Antibody Fv variants against ribosomal protein uL18

The target was large ribosomal subunit protein uL18: MISKPDKNKIRQKRHRRVRGKLSGTADRPRLNIFRSNTGIYAQVIDDVAGVTLASASTLDKEVSKGTKTEQAVVVGKLVAERAVAKGISEVVFDRGGYLYHGRVKALADAARENGLKF

The starting Fv, numbered sequentially along each chain, was: VH: QVQLQQSGPRLVRPSQTLSLTCAISGDSITNRYVNWSWIRQSPSRGLEWLGRTYYYASWDNDYAVSVKSRITVNPDTSRNQFTLQLNSVTPEDTALYYCARPGPSPKIPAPQAFAYWGQGTLVTVSS VL: QSALTQPASVSGSPGQSITISCTGTSSDGGKLYSVNWYQQHPDKAPKVLLYEANKRPSGVSSRFSGSKSGNTASLTISGLQAEDQADYHCSSGNYRPFGVFGGGTKLTVL

In silico complex, binder last:
């Protein structure tokens, strides 16, 4: 059996490299995306204070059944609405080391449509 | 239609607590998509944001550094209103006080643009 | 001193164009975030004139336009009219700082 590189470890290495140049602050929090086999997660983070200001995921009850892409759209809308409630619009986007397509793009596009700027 | 109606005393003595109330109609104080602010205006300082309260999963507050040690903004969910308390006032706290709510609103989607304002209350701090 | 600098006053004649500046003064590069402009007539609360630097709420005349470059935002009023005589305020903010106002600009229409 041919062993393949662990894609999660490659993504985590890429994410740490990007993370070294991106940091969320209170005046411009970080929008972070994490994708698992079963879900997608978004957070808006103040890294200086060490707090999550808003979050959403496929675990939210507002995220109903649908395709993975349809669920990512709802997660993007929810995280944006929750951030907007706190007056947040400008964020630094951190796609978590993922390529910008598929569910990550769907989430990001929905977040932009619902008031986040990045 | 969202309307903000202010009430409270217009004269406060130095060292006392300034207390104002903002009653909300056409929206709920627990609207988790907005926040509720107090702003004051004086000829020498212009508009000055003082602080806000908001409800997401729990109540939280955010206050301007210049007043942070003296200010409290409290929601009252049973009356659909919020209050400003500013302790230990001096004549420099004399100002026209507004309550305000930013967007989102039908015309103004931006969450930092104050779409709704109360009528204003001129509060004089003097002996 | 306000964290955002505006000229204290500007003036213009009917039909002319005028521009009001709003400049960030923060030591952290003076960045402006979401910039909003308010018009305030005497004895009235401020009214949103522009949001997100250059966007007009429905009902606001296209004579009002805005721009932002670096840490300076500008409000331009073209075709100046007598009723434009008012105070104009800029603001900026995001999560924290949330609401930072300029000192205000009094516009006189000559």
């Amino acid at each position: 059996m041919i062993s393949k590189p662990d894609k999660n470890k490659i993504r985590q290495k890429r994410h740490r490299r990007v993370r070294g140049k991106l940091s969320g602050t209170a005046d411009r929090p970080r929008l972070n995306i994490f994708r698992s086999n079963t879900g997608i997660y978004a957070q808006v983070i103040d890294d200086v204070a060490g707090v999550t200001l808003a979050s959403a995921s496929t675990l939210d009850k507002e995220v109903s059944k649908g395709t993975k892409t349809e669920q990512a759209v709802v997660v993007g809308k929810l995280v944006a609405e929750r951030a907007v409630a706190k007056g947040i619009s400008e964020v630094v986007f951190d796609r978590g080391g993922y390529l910008y397509h598929g569910r990550v793009k769907a989430l990001a596009d929905a977040a932009r449509e619902n008031g986040l700027k990045f | 239609q969202v309307q903000l109606q202010q009430s409270g005393p217009r004269l406060v003595r130095p060292s006392q607590t300034l207390s104002l109330t903002c009653a909300i109609s056409g929206d709920s104080i627990t609207n988790r998509y907005v926040n509720w602010s107090w702003i004051r205006q004086s000829p020498s300082r212009g508009l000055e944001w003082l602080g806000r309260t908001y409800y997401y999963a729990s109540w939280d507050n955010d206050y301007a550094v210049s007043v942070k040690s003296r200010i409290t903004v409290n929601p009252d969910t049973s009356r659909n209103q919020f209050t400003l308390q500013l302790n230990s006032v001096t004549p420099e706290d004399t100002a026209l006080y507004y309550c305000a709510r930013p967007g989102p609103s039908p015309k103004i989607p931006a969450p930092q643009a104050f779409a709704y304002w109360g009528q204003g209350t001129l509060v004089t701090v003097s002996s | 001193q306000s964290a955002l600098t505006q000229p204290a006053s500007v003036s213009g004649s009917p039909g002319q164009s005028i521009t009001i500046s709003c400049t960030g003064t923060s030591s952290d590069g003076g960045k402006l975030y979401s910039v909003n402009w308010y018009q305030q007539h005497p004895d009235k609360a401020p009214k949103v004139l522009l949001y997100e630097a250059n966007k007009r709420p429905s009902g606001v005349s296209s004579r009002f336009s805005g721009s932002k470059s670096g840490n300076t935002a500008s409000l331009t009023i073209s075709g100046l009219q007598a009723e434009d005589q008012a105070d104009y305020h800029c603001s900026s903010g995001n999560y924290r700082p949330f609401g930072v106002f300029g000192g205000g600009t009094k516009l006189t229409v000559l």

All structures and binding effects described here were predicted by computation rather than measured.

The design containing heavy N35Y, R52D and Y54E was predicted to bind more loosely than the starting Fv, which remained the baseline. The mutations enlarged a CDR-H1 side chain and put two acids into CDR-H2. Neither Fv could be placed reliably on the target, so no contact explained the decline.

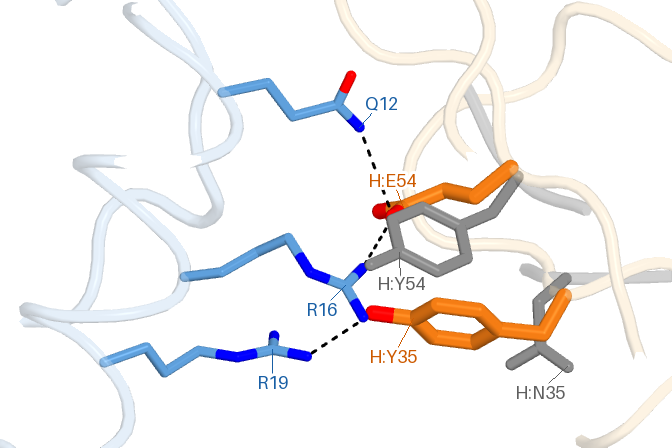
Heavy N35Y and Y54E are shown near target Gln12, Arg16 and Arg19 (blue), with old side chains gray, new ones orange and the baseline overlaid on the variant's pose. Dashes in these pictures mark polar contacts in a single prediction; a bond that most other predictions lack is treated as absent in the text.

The heavy Y33R variant's predicted engagement with the target faded. An aromatic ring in CDR-H1 gave way to a flexible, positively charged side chain, but the binding mode was uncertain both before and after, leaving the cause unknown.

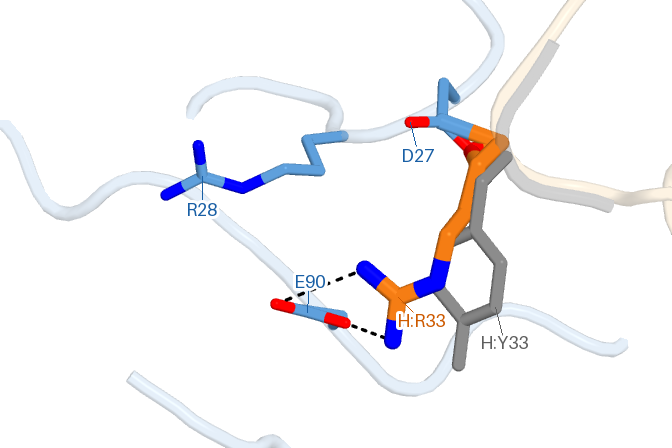
Heavy Y33R is shown near target Asp27, Arg28 and Glu90, with the baseline overlaid on the variant's pose.

Due to heavy V34Y, the modelled interaction was undermined. A small branched residue in CDR-H1 became a bulky aromatic one. The ring may have been hard to accommodate, although neither design gave a dependable complex in which to check this.

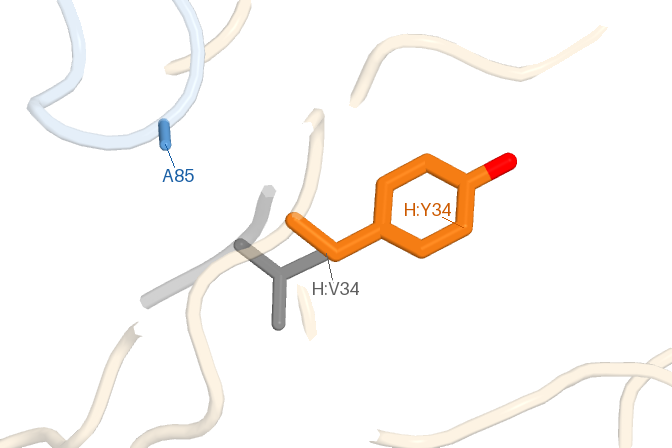
Heavy V34Y is shown beside target Ala85.

The sequence containing light N94Y was computed to bind more loosely. This mutation exchanged a compact amide in CDR-L3 for a large phenol. The Fv's position on the target stayed unresolved, and the starting sequence was kept.

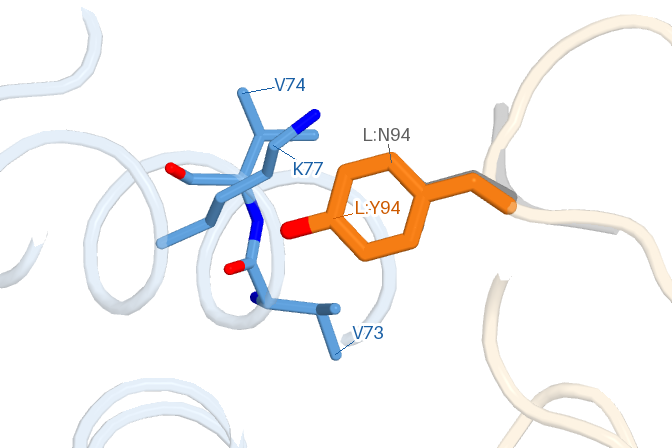
Light N94Y is shown near target Val73, Val74 and Lys77, with the baseline overlaid on the variant's pose.

The light Y33N variant's predicted engagement intensified, and it became the baseline. The Fv now adopted a well-defined orientation, in which light Asn33 of CDR-L1 hydrogen-bonded to Asp27 in a target loop and rested against target Glu90. A compact hydrogen-bond donor plausibly suited this acidic patch, though the starting design offered no reliable tyrosine contacts for comparison.

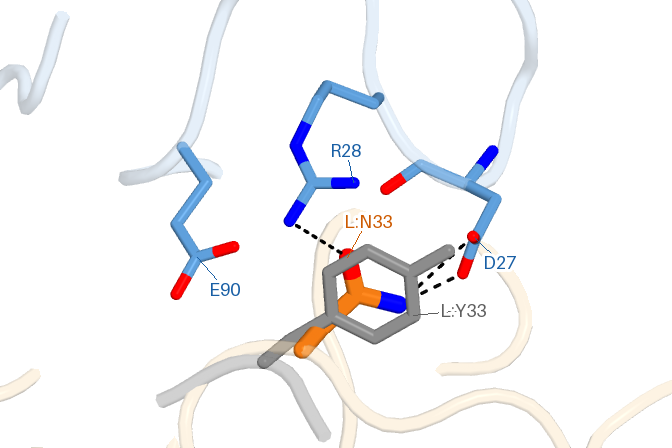
Light Y33N is shown with target Asp27, Arg28 and Glu90.

Light N94Y, applied to this new baseline, undermined the computed interaction. Light Asn94 had hydrogen-bonded to the backbone of target Asp27, Ser89 and Glu90, whereas the tyrosine variant had no clear binding mode. A short amide can approach a main chain closely, and the failure of tyrosine in both backgrounds suggested that a ring fitted poorly here.

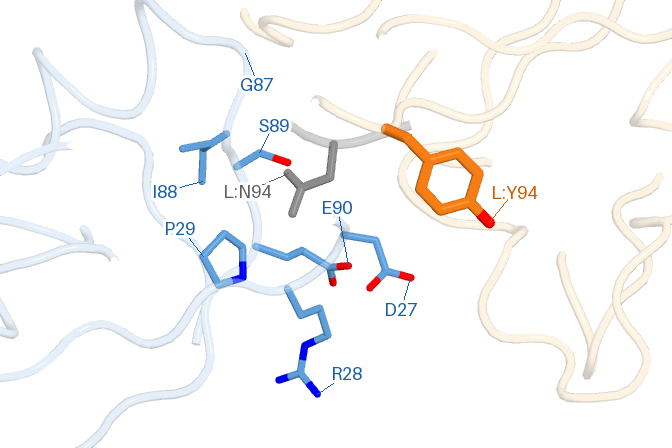
Light N94Y is shown with target Asp27 to Pro29 and Gly87 to Glu90.

The design containing heavy Y56F with light N94Y and R96S was predicted to bind far more loosely. In the baseline, heavy Tyr56 of CDR-H2 lay against target Arg82, and light Arg96, close to Asn94, made main-chain hydrogen bonds with target Ala26 and Asp27. The variant could not be positioned with confidence. N94Y had been unfavorable alone and probably contributed, but the share of the other mutations was unknown.

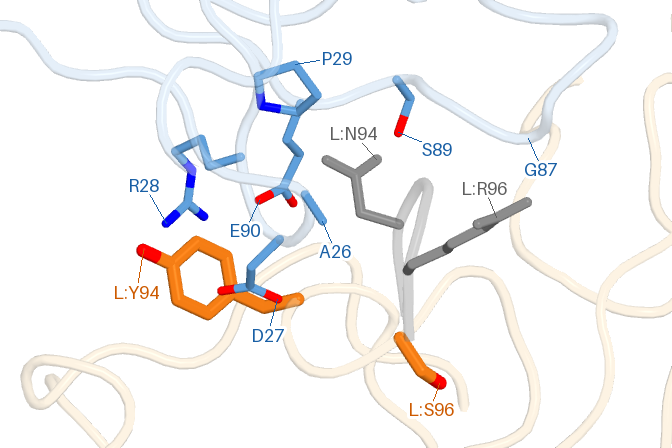
Light N94Y and R96S are shown near target Ala26, Asp27, Ser89 and Glu90, with the variant overlaid on the baseline's pose.

With heavy Y33K and Y56H and light Y95D, predicted engagement faded sharply. Heavy Tyr33 and Tyr56 had touched Glu81 and Arg82, respectively, on a target helix, while light Tyr95 of CDR-L3 had nestled among target Ala26, Leu53, Lys86 and Ile88. No dependable complex remained. Placing aspartate on that largely nonpolar patch was a plausible cost, although it was not tested alone.

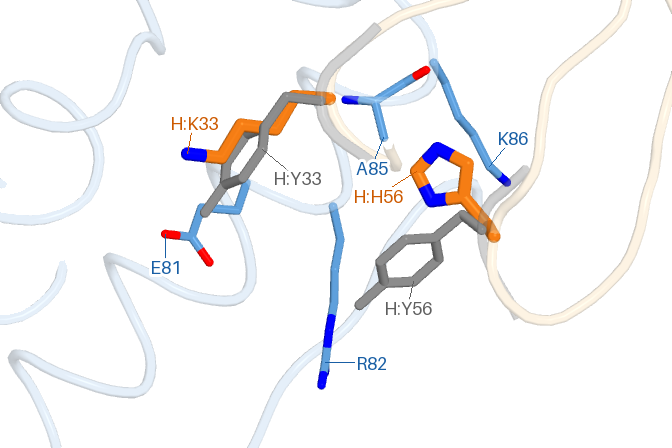
Heavy Y33K and Y56H are shown near target Glu81, Arg82, Ala85 and Lys86, with the variant overlaid on the baseline's pose.

Due to heavy Y33W and Y56T, the modelled interaction was greatly reinforced, and both mutations were carried forward. Where heavy Tyr33 had met only target Glu81, tryptophan spread across Lys77, Glu81, Val84 and Asn114 and hydrogen-bonded to Glu81. The smaller heavy Thr56 kept the contact with target Arg82.

Nearby, heavy Arg32 gained a salt bridge to target Glu62 and contact with Glu81, and heavy Asn35 gained a hydrogen bond to the backbone of target Ala85. Light Asn94 lost its hold on target Ser89 and Glu90. The heavy chain appeared to sit better on the helix, which could have reflected the broader ring, the reduced bulk at heavy position 56, or both.

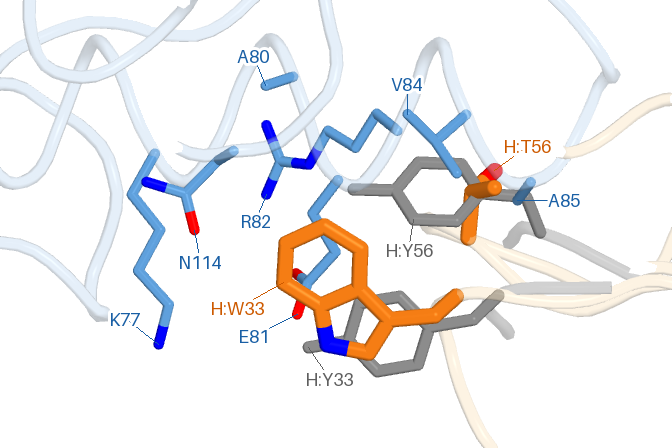
Heavy Y33W and Y56T are shown with target Lys77, Glu81, Arg82, Val84 and Asn114.

The sequence containing heavy V34I and R52Y with light F98S was expected to bind far more loosely. Heavy Val34 had only grazed target Ala85, as light Phe98 had target Lys86 and Gly87. Heavy Arg52, however, had lain against Lys86 and hydrogen-bonded to its backbone. Its replacement was therefore the likeliest cause, though the variant's own contacts could not be established.

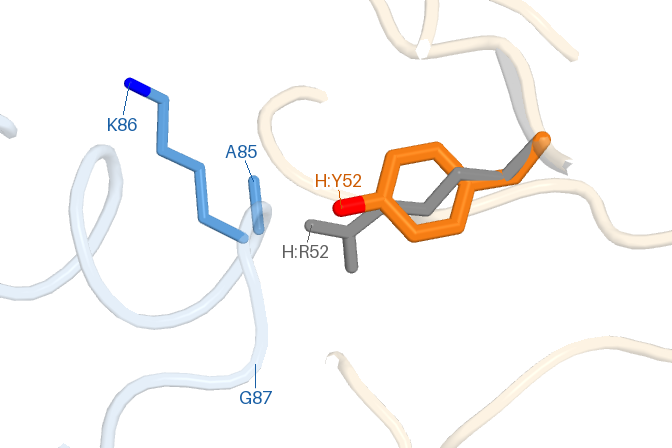
Heavy R52Y is shown near target Ala85, Lys86 and Gly87, with the variant overlaid on the baseline's pose.

The heavy R52S variant's computed engagement faded sharply. This single mutation removed the arginine that had held target Lys86 and left the Fv without a defined orientation. Arginine can donate hydrogen bonds to the carbonyls exposed at the end of a helix. Serine presumably lacked the reach, and neither it nor tyrosine supplied the positive charge.

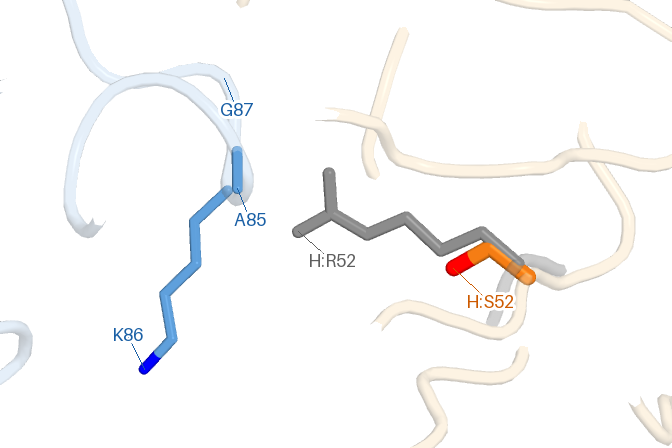
Heavy R52S is shown near target Ala85, Lys86 and Gly87, with the variant overlaid on the baseline's pose.

Due to heavy R32H and P111W, the predicted interaction was severely undermined. Heavy Arg32 had paired with target Glu62, and heavy Pro111 of CDR-H3 had fitted against target Val84, Gly87 and Ser89. The variant's placement was unreliable. Histidine, shorter and mostly neutral, would be a poor salt-bridge partner, and tryptophan may have crowded the target loop, but these effects were not separated.

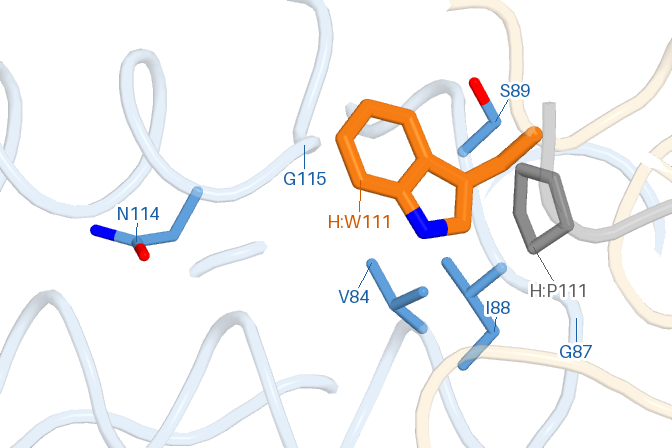
Heavy P111W is shown with target Val84, Gly87, Ile88, Ser89 and Asn114.

The design containing heavy W33V with light N33H and Y95W was predicted to bind more tightly and became the baseline. Like the tyrosine before it, light Trp95 contacted target Ala26, Asp46, Leu53 and Ile88 and hydrogen-bonded to Asp46, but it reached Val51 on a target strand instead of Lys86. Light His33 preserved the hydrogen bond to target Asp27, and light Asn94 gained one to the same residue.

Heavy Val33 still touched target Glu81 and Val84 but gave up Lys77, Asn114 and the hydrogen bond. Heavy Pro111 also parted from Val84, and light Arg96 lost a salt bridge to target Asp46. Better nonpolar coverage by light Trp95 may have outweighed these losses, although the gain could be assigned only to the mutations together.

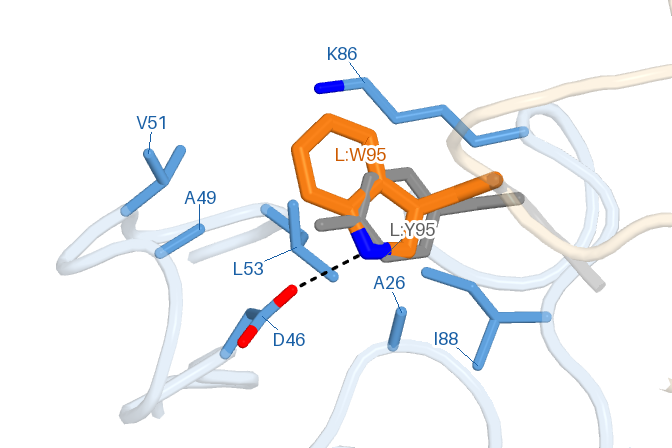
Light Y95W is shown with target Ala26, Asp46, Val51, Leu53 and Ile88.

With heavy Y54V and P104A and light R96A, modelled engagement faded steeply. Heavy Tyr54 had leaned on target Lys86 and heavy Pro104 on target Val84, while light Arg96 had merely brushed target Ala26 and Ala49. The trimmed variant had no trustworthy binding mode. Reduced packing on the helix, or a more flexible CDR-H3 without the proline, could have been responsible.

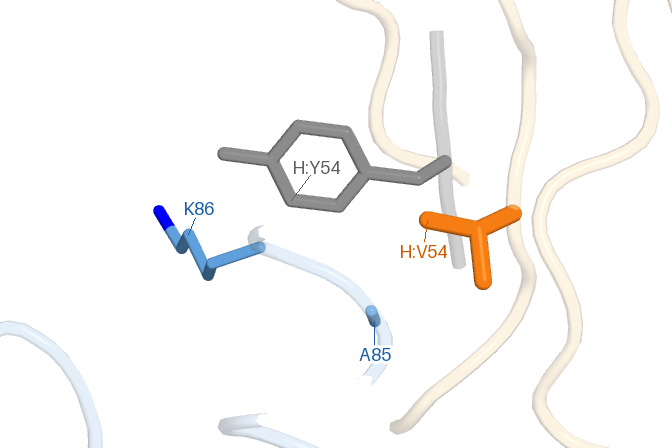
Heavy Y54V is shown with target Ala85 and Lys86.

Due to heavy P111S with light H33Y and W95Y, the computed interaction was strongly undermined. The Fv shifted on the target. Heavy Ser111 only skimmed target Val84, whereas proline had covered Gly87 and Ser89, and heavy Pro104 lost its contact with Val84. Light Tyr95 retained target Ala26, Leu53 and Ile88 but not Asp46 or Val51. Light Tyr33 still hydrogen-bonded to target Asp27 and also touched Glu90, while light Asn94 lost its bond to Asp27. Any penalty from light Tyr33 thus seemed more likely to arise from bulk than from an inability to bond.

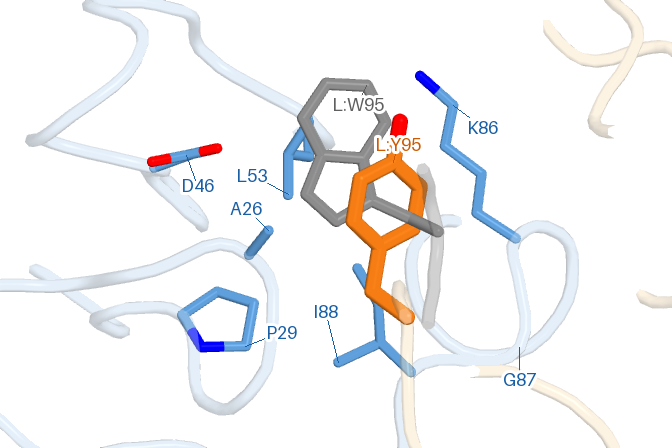
Light W95Y is shown with target Ala26, Asp46, Leu53 and Ile88.

The best design overall carried heavy Y33V and Y56T and light Y33H and Y95W relative to the start, and was predicted to bind far more tightly, through a confidently modelled interface.

Its sequence was: VH: QVQLQQSGPRLVRPSQTLSLTCAISGDSITNRVVNWSWIRQSPSRGLEWLGRTYYTASWDNDYAVSVKSRITVNPDTSRNQFTLQLNSVTPEDTALYYCARPGPSPKIPAPQAFAYWGQGTLVTVSS VL: QSALTQPASVSGSPGQSITISCTGTSSDGGKLHSVNWYQQHPDKAPKVLLYEANKRPSGVSSRFSGSKSGNTASLTISGLQAEDQADYHCSSGNWRPFGVFGGGTKLTVL

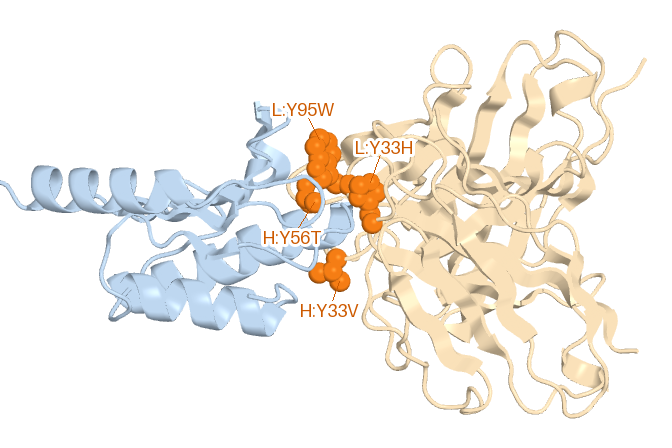
The whole final complex is shown with the target pale blue, the Fv pale orange and the side chains that differ from the start as orange spheres.

Taken together, the predictions favored a heavy chain that followed the target helix from Glu81 to Lys86 and the loop beyond it. The clearest preference was for the long, positively charged heavy Arg52 at the backbone of target Lys86. Heavy Asn35 and Gln112 added amides that bonded to the backbone of target Ala85 and Gly87, and heavy Arg32 paired with target Glu62. Packing came from heavy Tyr54, Pro104 and Pro111, which, like Arg32, were changed only in combinations. The improved designs had nonpolar valine or tryptophan at heavy position 33 and the small threonine at heavy position 56.

On the light chain, the predictions favored asparagine or histidine at position 33 and asparagine at 94 for hydrogen bonding around target Asp27, with a large aromatic donor at 95 to cover target Val51, Leu53 and Ile88 and bond to Asp46. Light Glu52 paired with target Lys117, although the like charge of light Lys55 lay nearby. Single mutations argued against tyrosine at light positions 33 and 94 and serine at heavy position 52 and, in the starting background, against arginine at heavy 33 and tyrosine at heavy 34. Combined mutations argued less directly against an acid at light position 95 and against replacing the interface prolines of CDR-H3.